# Recognition of a thioredoxin domain by a helical minibinder

The site on this thioredoxin domain-containing protein posed a problem of mixed chemistry. Acidic and basic side chains lay close together, beside nonpolar groups on loops and helices. An 89-residue minibinder had to cover the nonpolar surface while compensating polar groups for the water it displaced.

Target sequence: MNNILPEIKTEVLKSKLEGSDTFLLYVGRPTCIQCQEIEPTLRKILKSVEIKASYYRTDIARNEDEKSLEEVAKKLDLTVVPSLLIISKGVLVDRLDGVYTEKAISEFLENNKTIFEEDA

Starting binder sequence: MSAFERAAERLYREGVHDEEAFERMLDAMSVEQLRTMLRVNERLYERLYRHRAEVRRERGYPLSFVEADKLGELEQTRDFILRKIREKQ

In silico complex, binder last:
Amino acid sequence: MNNILPEIKTEVLKSKLEGSDTFLLYVGRPTCIQCQEIEPTLRKILKSVEIKASYYRTDIARNEDEKSLEEVAKKLDLTVVPSLLIISKGVLVDRLDGVYTEKAISEFLENNKTIFEEDA
Amino acid sequence: MSAFERAAERLYREGVHDEEAFERMLDAMSVEQLRTMLRVNERLYERLYRHRAEVRRERGYPLSFVEADKLGELEQTRDFILRKIREKQ
Repeated sequence: MNNILPEIKTEVLKSKLEGSDTFLLYVGRPTCIQCQEIEPTLRKILKSVEIKASYYRTDIARNEDEKSLEEVAKKLDLTVVPSLLIISKGVLVDRLDGVYTEKAISEFLENNKTIFEEDA
Repeated sequence: MSAFERAAERLYREGVHDEEAFERMLDAMSVEQLRTMLRVNERLYERLYRHRAEVRRERGYPLSFVEADKLGELEQTRDFILRKIREKQ
């Protein structure tokens, strides 16, 4: 089965933030009710669009290295989970924090579709 | 402290990796075992984060992301365990 939302750890995320890719970052954890509610919807939407996406699990990141998670959180201004962040060439382009609906997620991705099309 | 309680503390310290496996584990527990899971959850909340969060509020600092994330996890795990207890009563 192809994984349309592969998990990445802090080291890989830091490396991607130094790179030139355009991608969607889903920040969350399985021990979050709102995350549980929106993750299936996000996966459904990602099946119908060609967007590179990664899942940054805060529970794993915290367990591995709290200082590194805090550094990433400061760099990306993380305040709440779940969060959706669009990152292009190491720059945060847009974000959707907190409460999500299918409509809000779809509109968020549609509003940013051109940045993904510009990725070389 | 019992072997069960030590295992529970280790699980909370390391974090829940697989939510479905965690739920299956809780479903297999007695009500008394689930109450022990709650007590360990509360102890961890109080020892590791509650005092620190209260000090930050007194100083006017917001919680760090790491602090808020762990406290949120413990709160939701507590609520999940309470639901499982109600299901068994």

All structures and binding outcomes here were computational estimates, and none was measured. Each trial was compared with the parent sequence, the best design up to that point, and mutations were carried forward only where stated.

## 1. E73->D

E73->D was disfavored by the calculation. In the binder's fourth helix, E73 had rested against target T31 and formed a salt bridge with target R62, despite the nearby negative charge of D59. Aspartate, one methylene shorter, may have reached the arginine less easily, but the variant could not be placed reliably on the target.

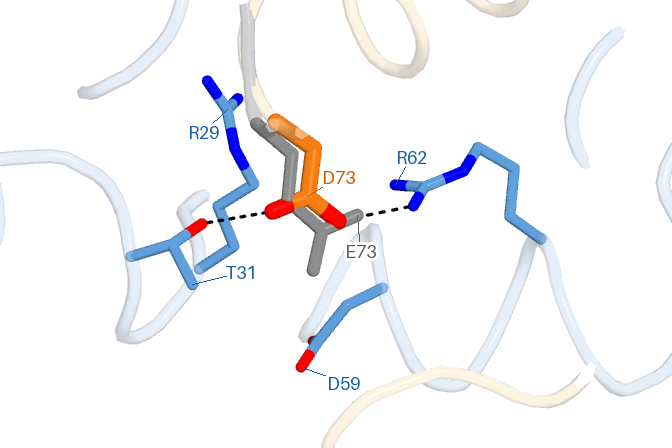
E73->D with target R29, T31, D59 and R62, showing the old side chain in gray, the new one in orange and target residues in blue. These views use one predicted model apiece and draw its polar contacts as dashes; the description keeps to bonds found in a majority of the models.

## 2. F65->Y + K70->I

The pair F65->Y + K70->I ranked far lower than the parent sequence. On the fourth helix, binder F65 had occupied a largely nonpolar patch formed by target T58, L69, A73 and L78 through V81. Binder K70 had lain against target R62, although both were positive. The modelled complex was too uncertain to interpret, and neither mutation could be blamed individually.

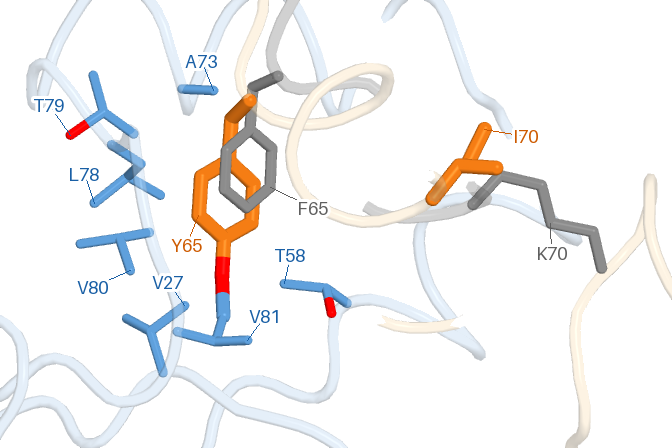
F65->Y + K70->I, with target T58, A73 and L78 through V81.

## 3. V66->A

V66->A left the ranking essentially unchanged. The valine, also on the fourth helix, had touched target R62, E66, L69 and E70. Alanine lost L69 but kept the others, including a backbone hydrogen bond to E70, while binder E73 gained contact with target R29. The valine's extra bulk therefore seemed dispensable.

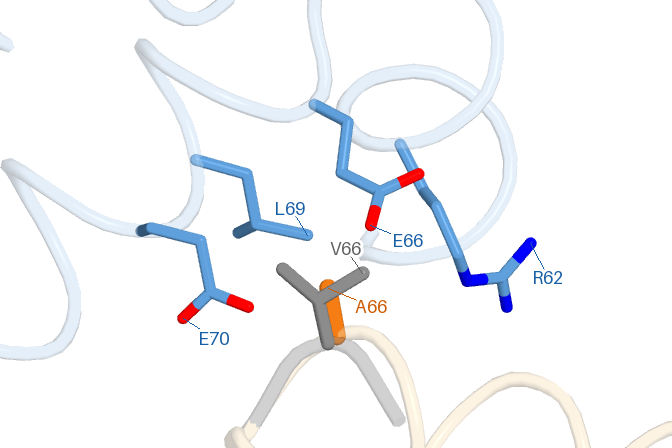
V66->A, with target R62, E66, L69 and E70.

## 4. K70->R

The K70->R variant underperformed in silico. Like lysine, arginine lay against target R62, placing two positive charges close together. Its broader guanidinium group may have been harder to accommodate, but the unchanged contacts did not explain the decline.

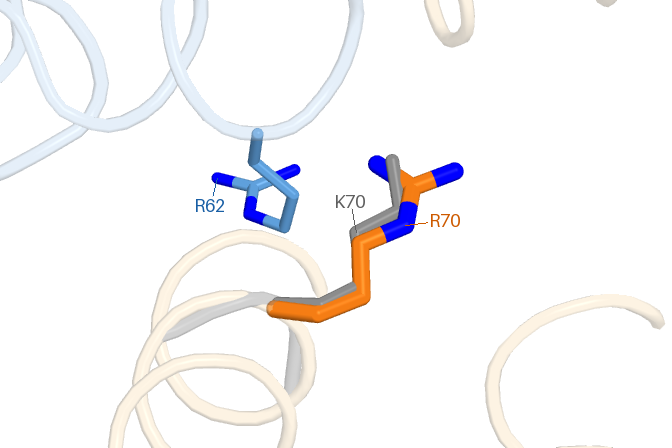
K70->R beside target R62.

## 5. D69->V

The calculation strongly disfavored D69->V. From the fourth helix, binder D69 had formed salt bridges with target R29 and R62 and a hydrogen bond with T58. Valine could offer neither interaction and plausibly left these polar groups without a partner, although no dependable model of the complex emerged.

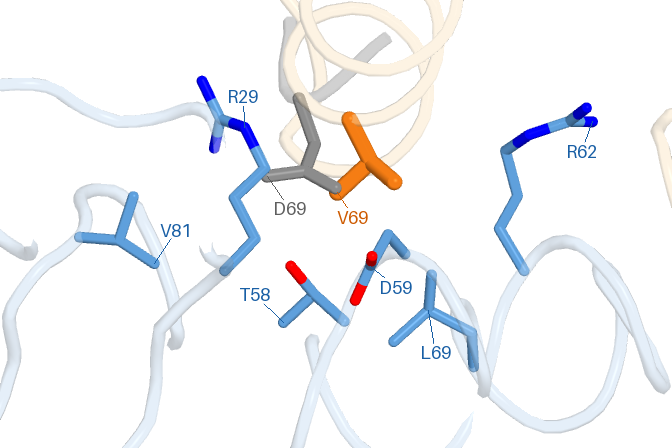
D69->V, with target R29, T58, R62 and their neighbors.

## 6. R13->E + Q76->A

Together, R13->E + Q76->A ranked about level with the parent sequence. Binder position 13, in the first helix, only grazed target N63 with either charge. On the fourth helix, binder Q76 had contacted target T31, C32 and I33, whereas alanine reached only T31. Binder E73 also ceased to crowd the like-charged target D59. These changes may have been minor or may have offset one another.

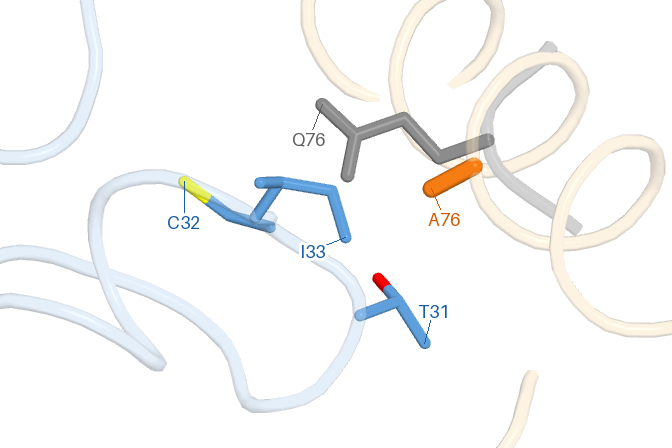
Q76->A, with target T31, C32 and I33.

## 7. Q76->Y

Q76->Y ranked far higher and was carried forward. Tyrosine preserved the contacts with target T31, C32 and I33 and added a hydrogen bond to Q36. A broad ring tipped with a hydroxyl can cover nonpolar surface while reaching a polar partner, which probably suited this region.

Elsewhere, binder H17 gained packing and a hydrogen bond with target D59, and binder E73 no longer sat close to that aspartate. Binder E14 lost its backbone hydrogen bond to target N63.

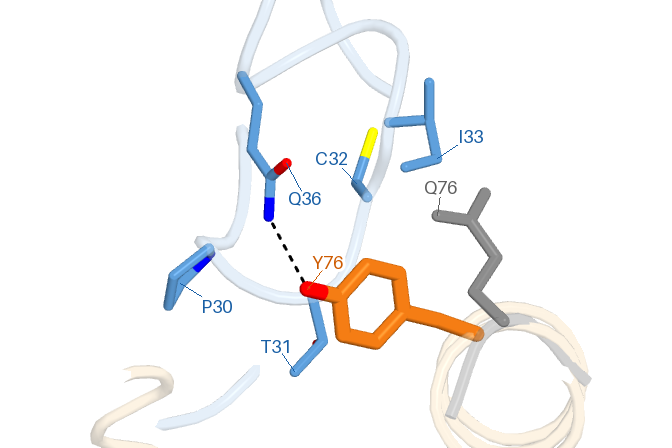
Q76->Y, with target P30, T31, C32, I33 and Q36.

## 8. H17->L

H17->L ranked lower than the new parent sequence. From a binder loop, histidine had made a backbone hydrogen bond to target R57 and had both touched and hydrogen-bonded to D59. Leucine merely brushed R57. Binder E14 and E73 gained hydrogen bonds to target N63 and T31, respectively, but E73 again approached the negative D59. The position appeared to benefit from histidine's polar ring.

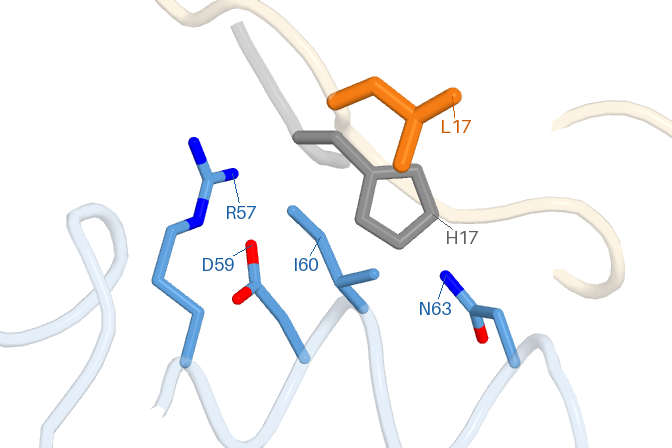
H17->L, with target R57, D59, I60 and N63.

## 9. F65->Y

On its own, F65->Y was neither favored nor disfavored by the calculation. Tyrosine kept most of the nonpolar patch, lost target V81 and added a backbone hydrogen bond to target E70, which also bonded to binder S64. This tolerance cast suspicion on K70->I in trial 2, although the parent sequence had since changed.

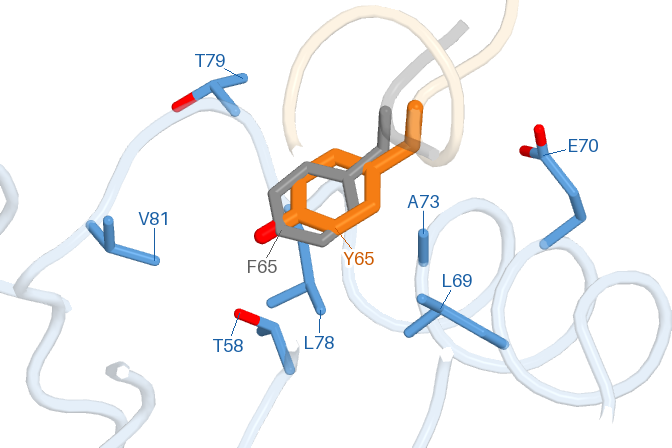
F65->Y, with target T58, L69, E70, A73, L78, T79 and V81.

## 10. D69->N

D69->N underperformed by a wide margin in silico. Asparagine, nearly the same shape as aspartate, hydrogen-bonded to target R29 and T58, but the salt bridges to R29 and R62 disappeared. Binder V66 also lost its backbone hydrogen bond to target E70. For a side chain this short, negative charge seemed important.

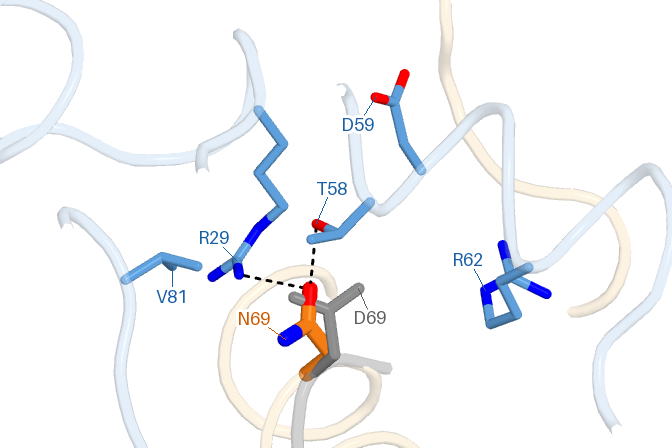
D69->N, with target R29, T58, D59, R62 and V81.

## 11. K70->E

The charge reversal K70->E was disfavored by the calculation. The new glutamate touched target R62 without forming a salt bridge and lay near target E66, exchanging one like-charge pairing for another. Hydrogen bonds from binder H17 to target D59 and from binder V66 to target E70 were lost as well. With both charges nearby on the target, reversal apparently offered no simple relief.

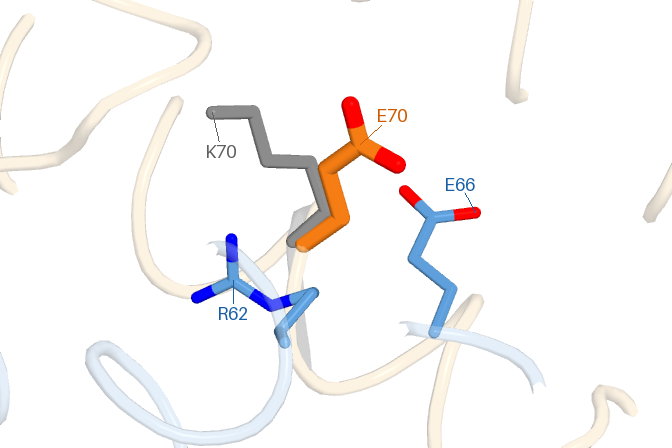
K70->E, with target R62 and E66.

## 12. E19->L

E19->L outperformed the parent sequence in silico and was retained. In the binder's second helix, glutamate had made only glancing contact with target P30 and Q36. Leucine settled against P30. Proline's nonpolar ring was presumably better matched by a hydrocarbon than by a carboxylate, which is costly to remove from water.

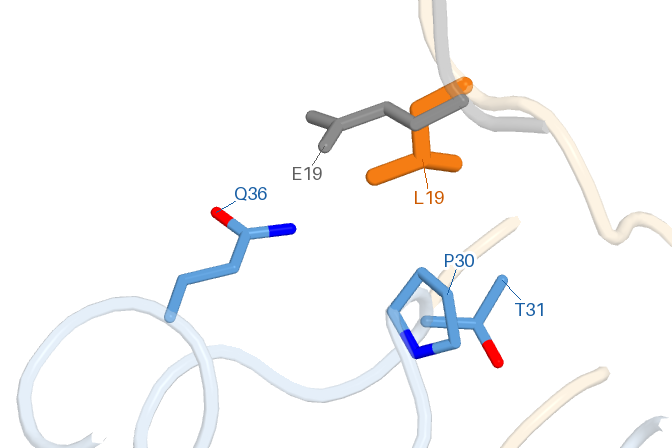
E19->L, with target P30, T31 and Q36.

## 13. F65->I

With F65->I, the ranking stayed about the same. Isoleucine touched target E70, A73 and T79, giving up much of the surface that phenylalanine had covered. Binder D69 gained packing against target R29, while binder V66 lost its backbone hydrogen bond. The contacts did not readily explain this tolerance, but an aromatic ring appeared optional.

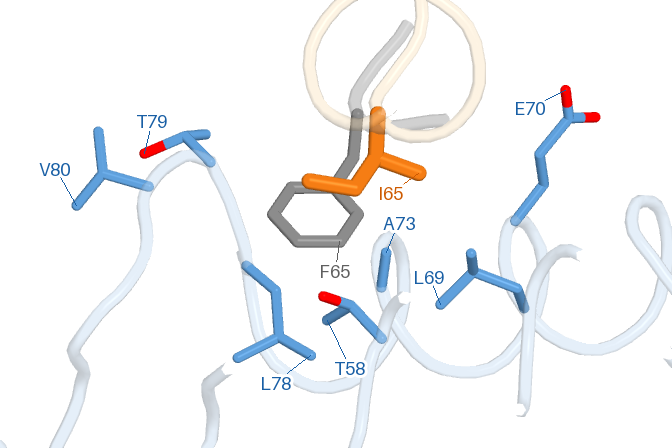
F65->I, with target T58, L69, E70, A73 and L78 through V80.

## 14. D69->Q

D69->Q ranked roughly alongside the parent sequence. Like asparagine, glutamine gave up the salt bridges and hydrogen-bonded to target R29 and T58, but it also packed against T58 and V81. Binder K70 gained a salt bridge with target E66, and binder R13 a backbone hydrogen bond to target R62. The longer reach and these adjustments may have compensated for the missing charge.

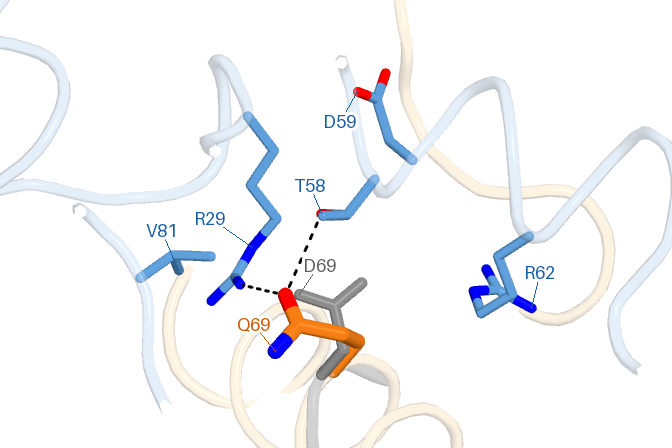
D69->Q, with target R29, T58, D59, R62 and V81.

## 15. L19->V + Y45->L

The calculation favored L19->V + Y45->L, and both mutations were kept. Valine maintained leucine's contact with target P30 and added T31, although binder Y76 lost some packing against target Q36. Binder position 45, in the third helix, had no consistent target contact before or after. The gain could have reflected a closer fit to the target loop, an effect within the binder, or both.

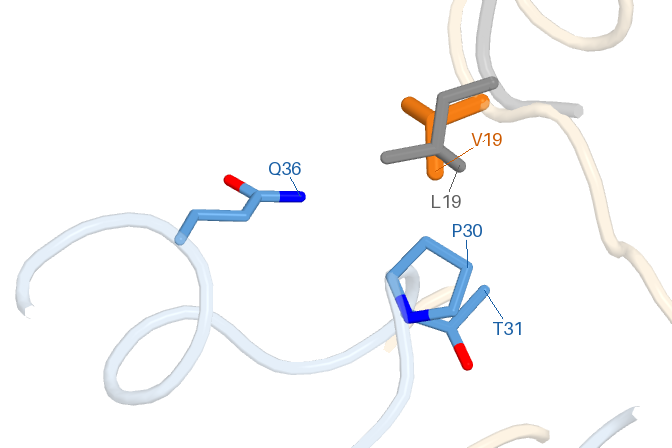
L19->V, with target P30, T31 and Q36.

## 16. F65->Y + D69->M

F65->Y + D69->M ranked lower than the parent sequence. Tyrosine gained a hydrogen bond to target T58 but lost V80 and V81. Methionine lay against target R29, T58, D59 and R62 without aspartate's polar bonds, while binder E14 and H17 formed new hydrogen bonds elsewhere. Because F65->Y alone had been neutral in an earlier parent sequence, methionine was the likelier cause, though it was not tested separately.

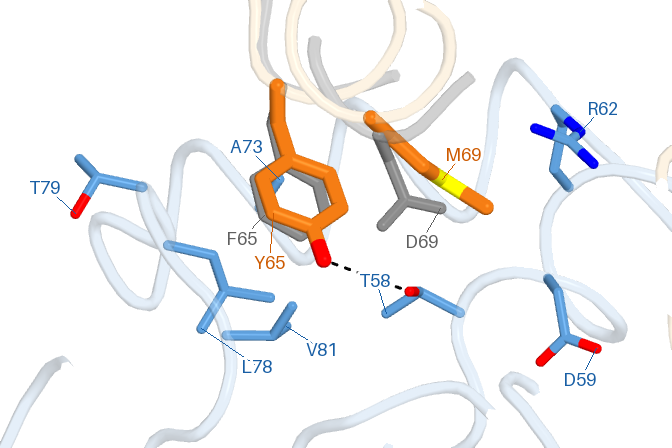
F65->Y + D69->M, with target T58, D59, R62, A73, L78, T79 and V81.

## The resulting design and the target's preferences

The best design came from trial 15. It carried E19->V + Y45->L + Q76->Y relative to the start, ranked far higher, and had a confidently predicted interface.

Final binder sequence: MSAFERAAERLYREGVHDVEAFERMLDAMSVEQLRTMLRVNERLLERLYRHRAEVRRERGYPLSFVEADKLGELEYTRDFILRKIREKQ

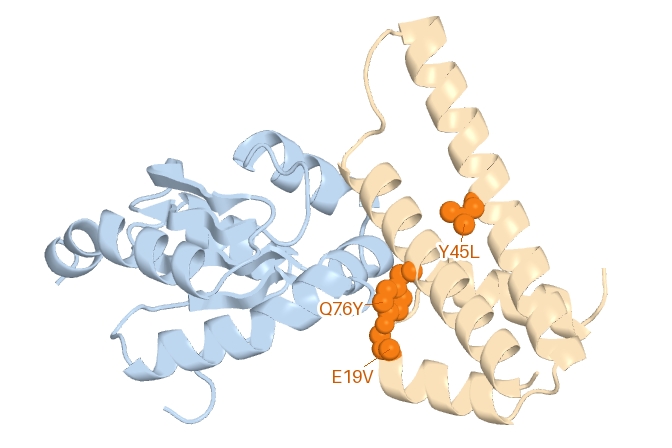
The final complex, with the target in pale blue, the binder in pale orange and side chains that differ from the start as orange spheres.

The predictions favored an interface carried by the binder's fourth helix. They preferred tyrosine at position 76, covering target T31 through I33 and bonding to Q36, and glutamate at 73, reaching target R62. Binder position 69 called for a polar partner to target R29 and T58, either aspartate or the longer glutamine. The nonpolar patch accepted phenylalanine, tyrosine or isoleucine at binder position 65, with valine or alanine at 66. Outside that helix, the predictions favored histidine at 17, facing target D59, and an aliphatic residue at 19, against target P30.

The binder substitutions to avoid, by the same calculations, were valine, asparagine and probably methionine at 69, aspartate at 73, and leucine at 17. Binder K70 was best left in place: despite its like-charged neighbor, every variant that replaced it ranked lower.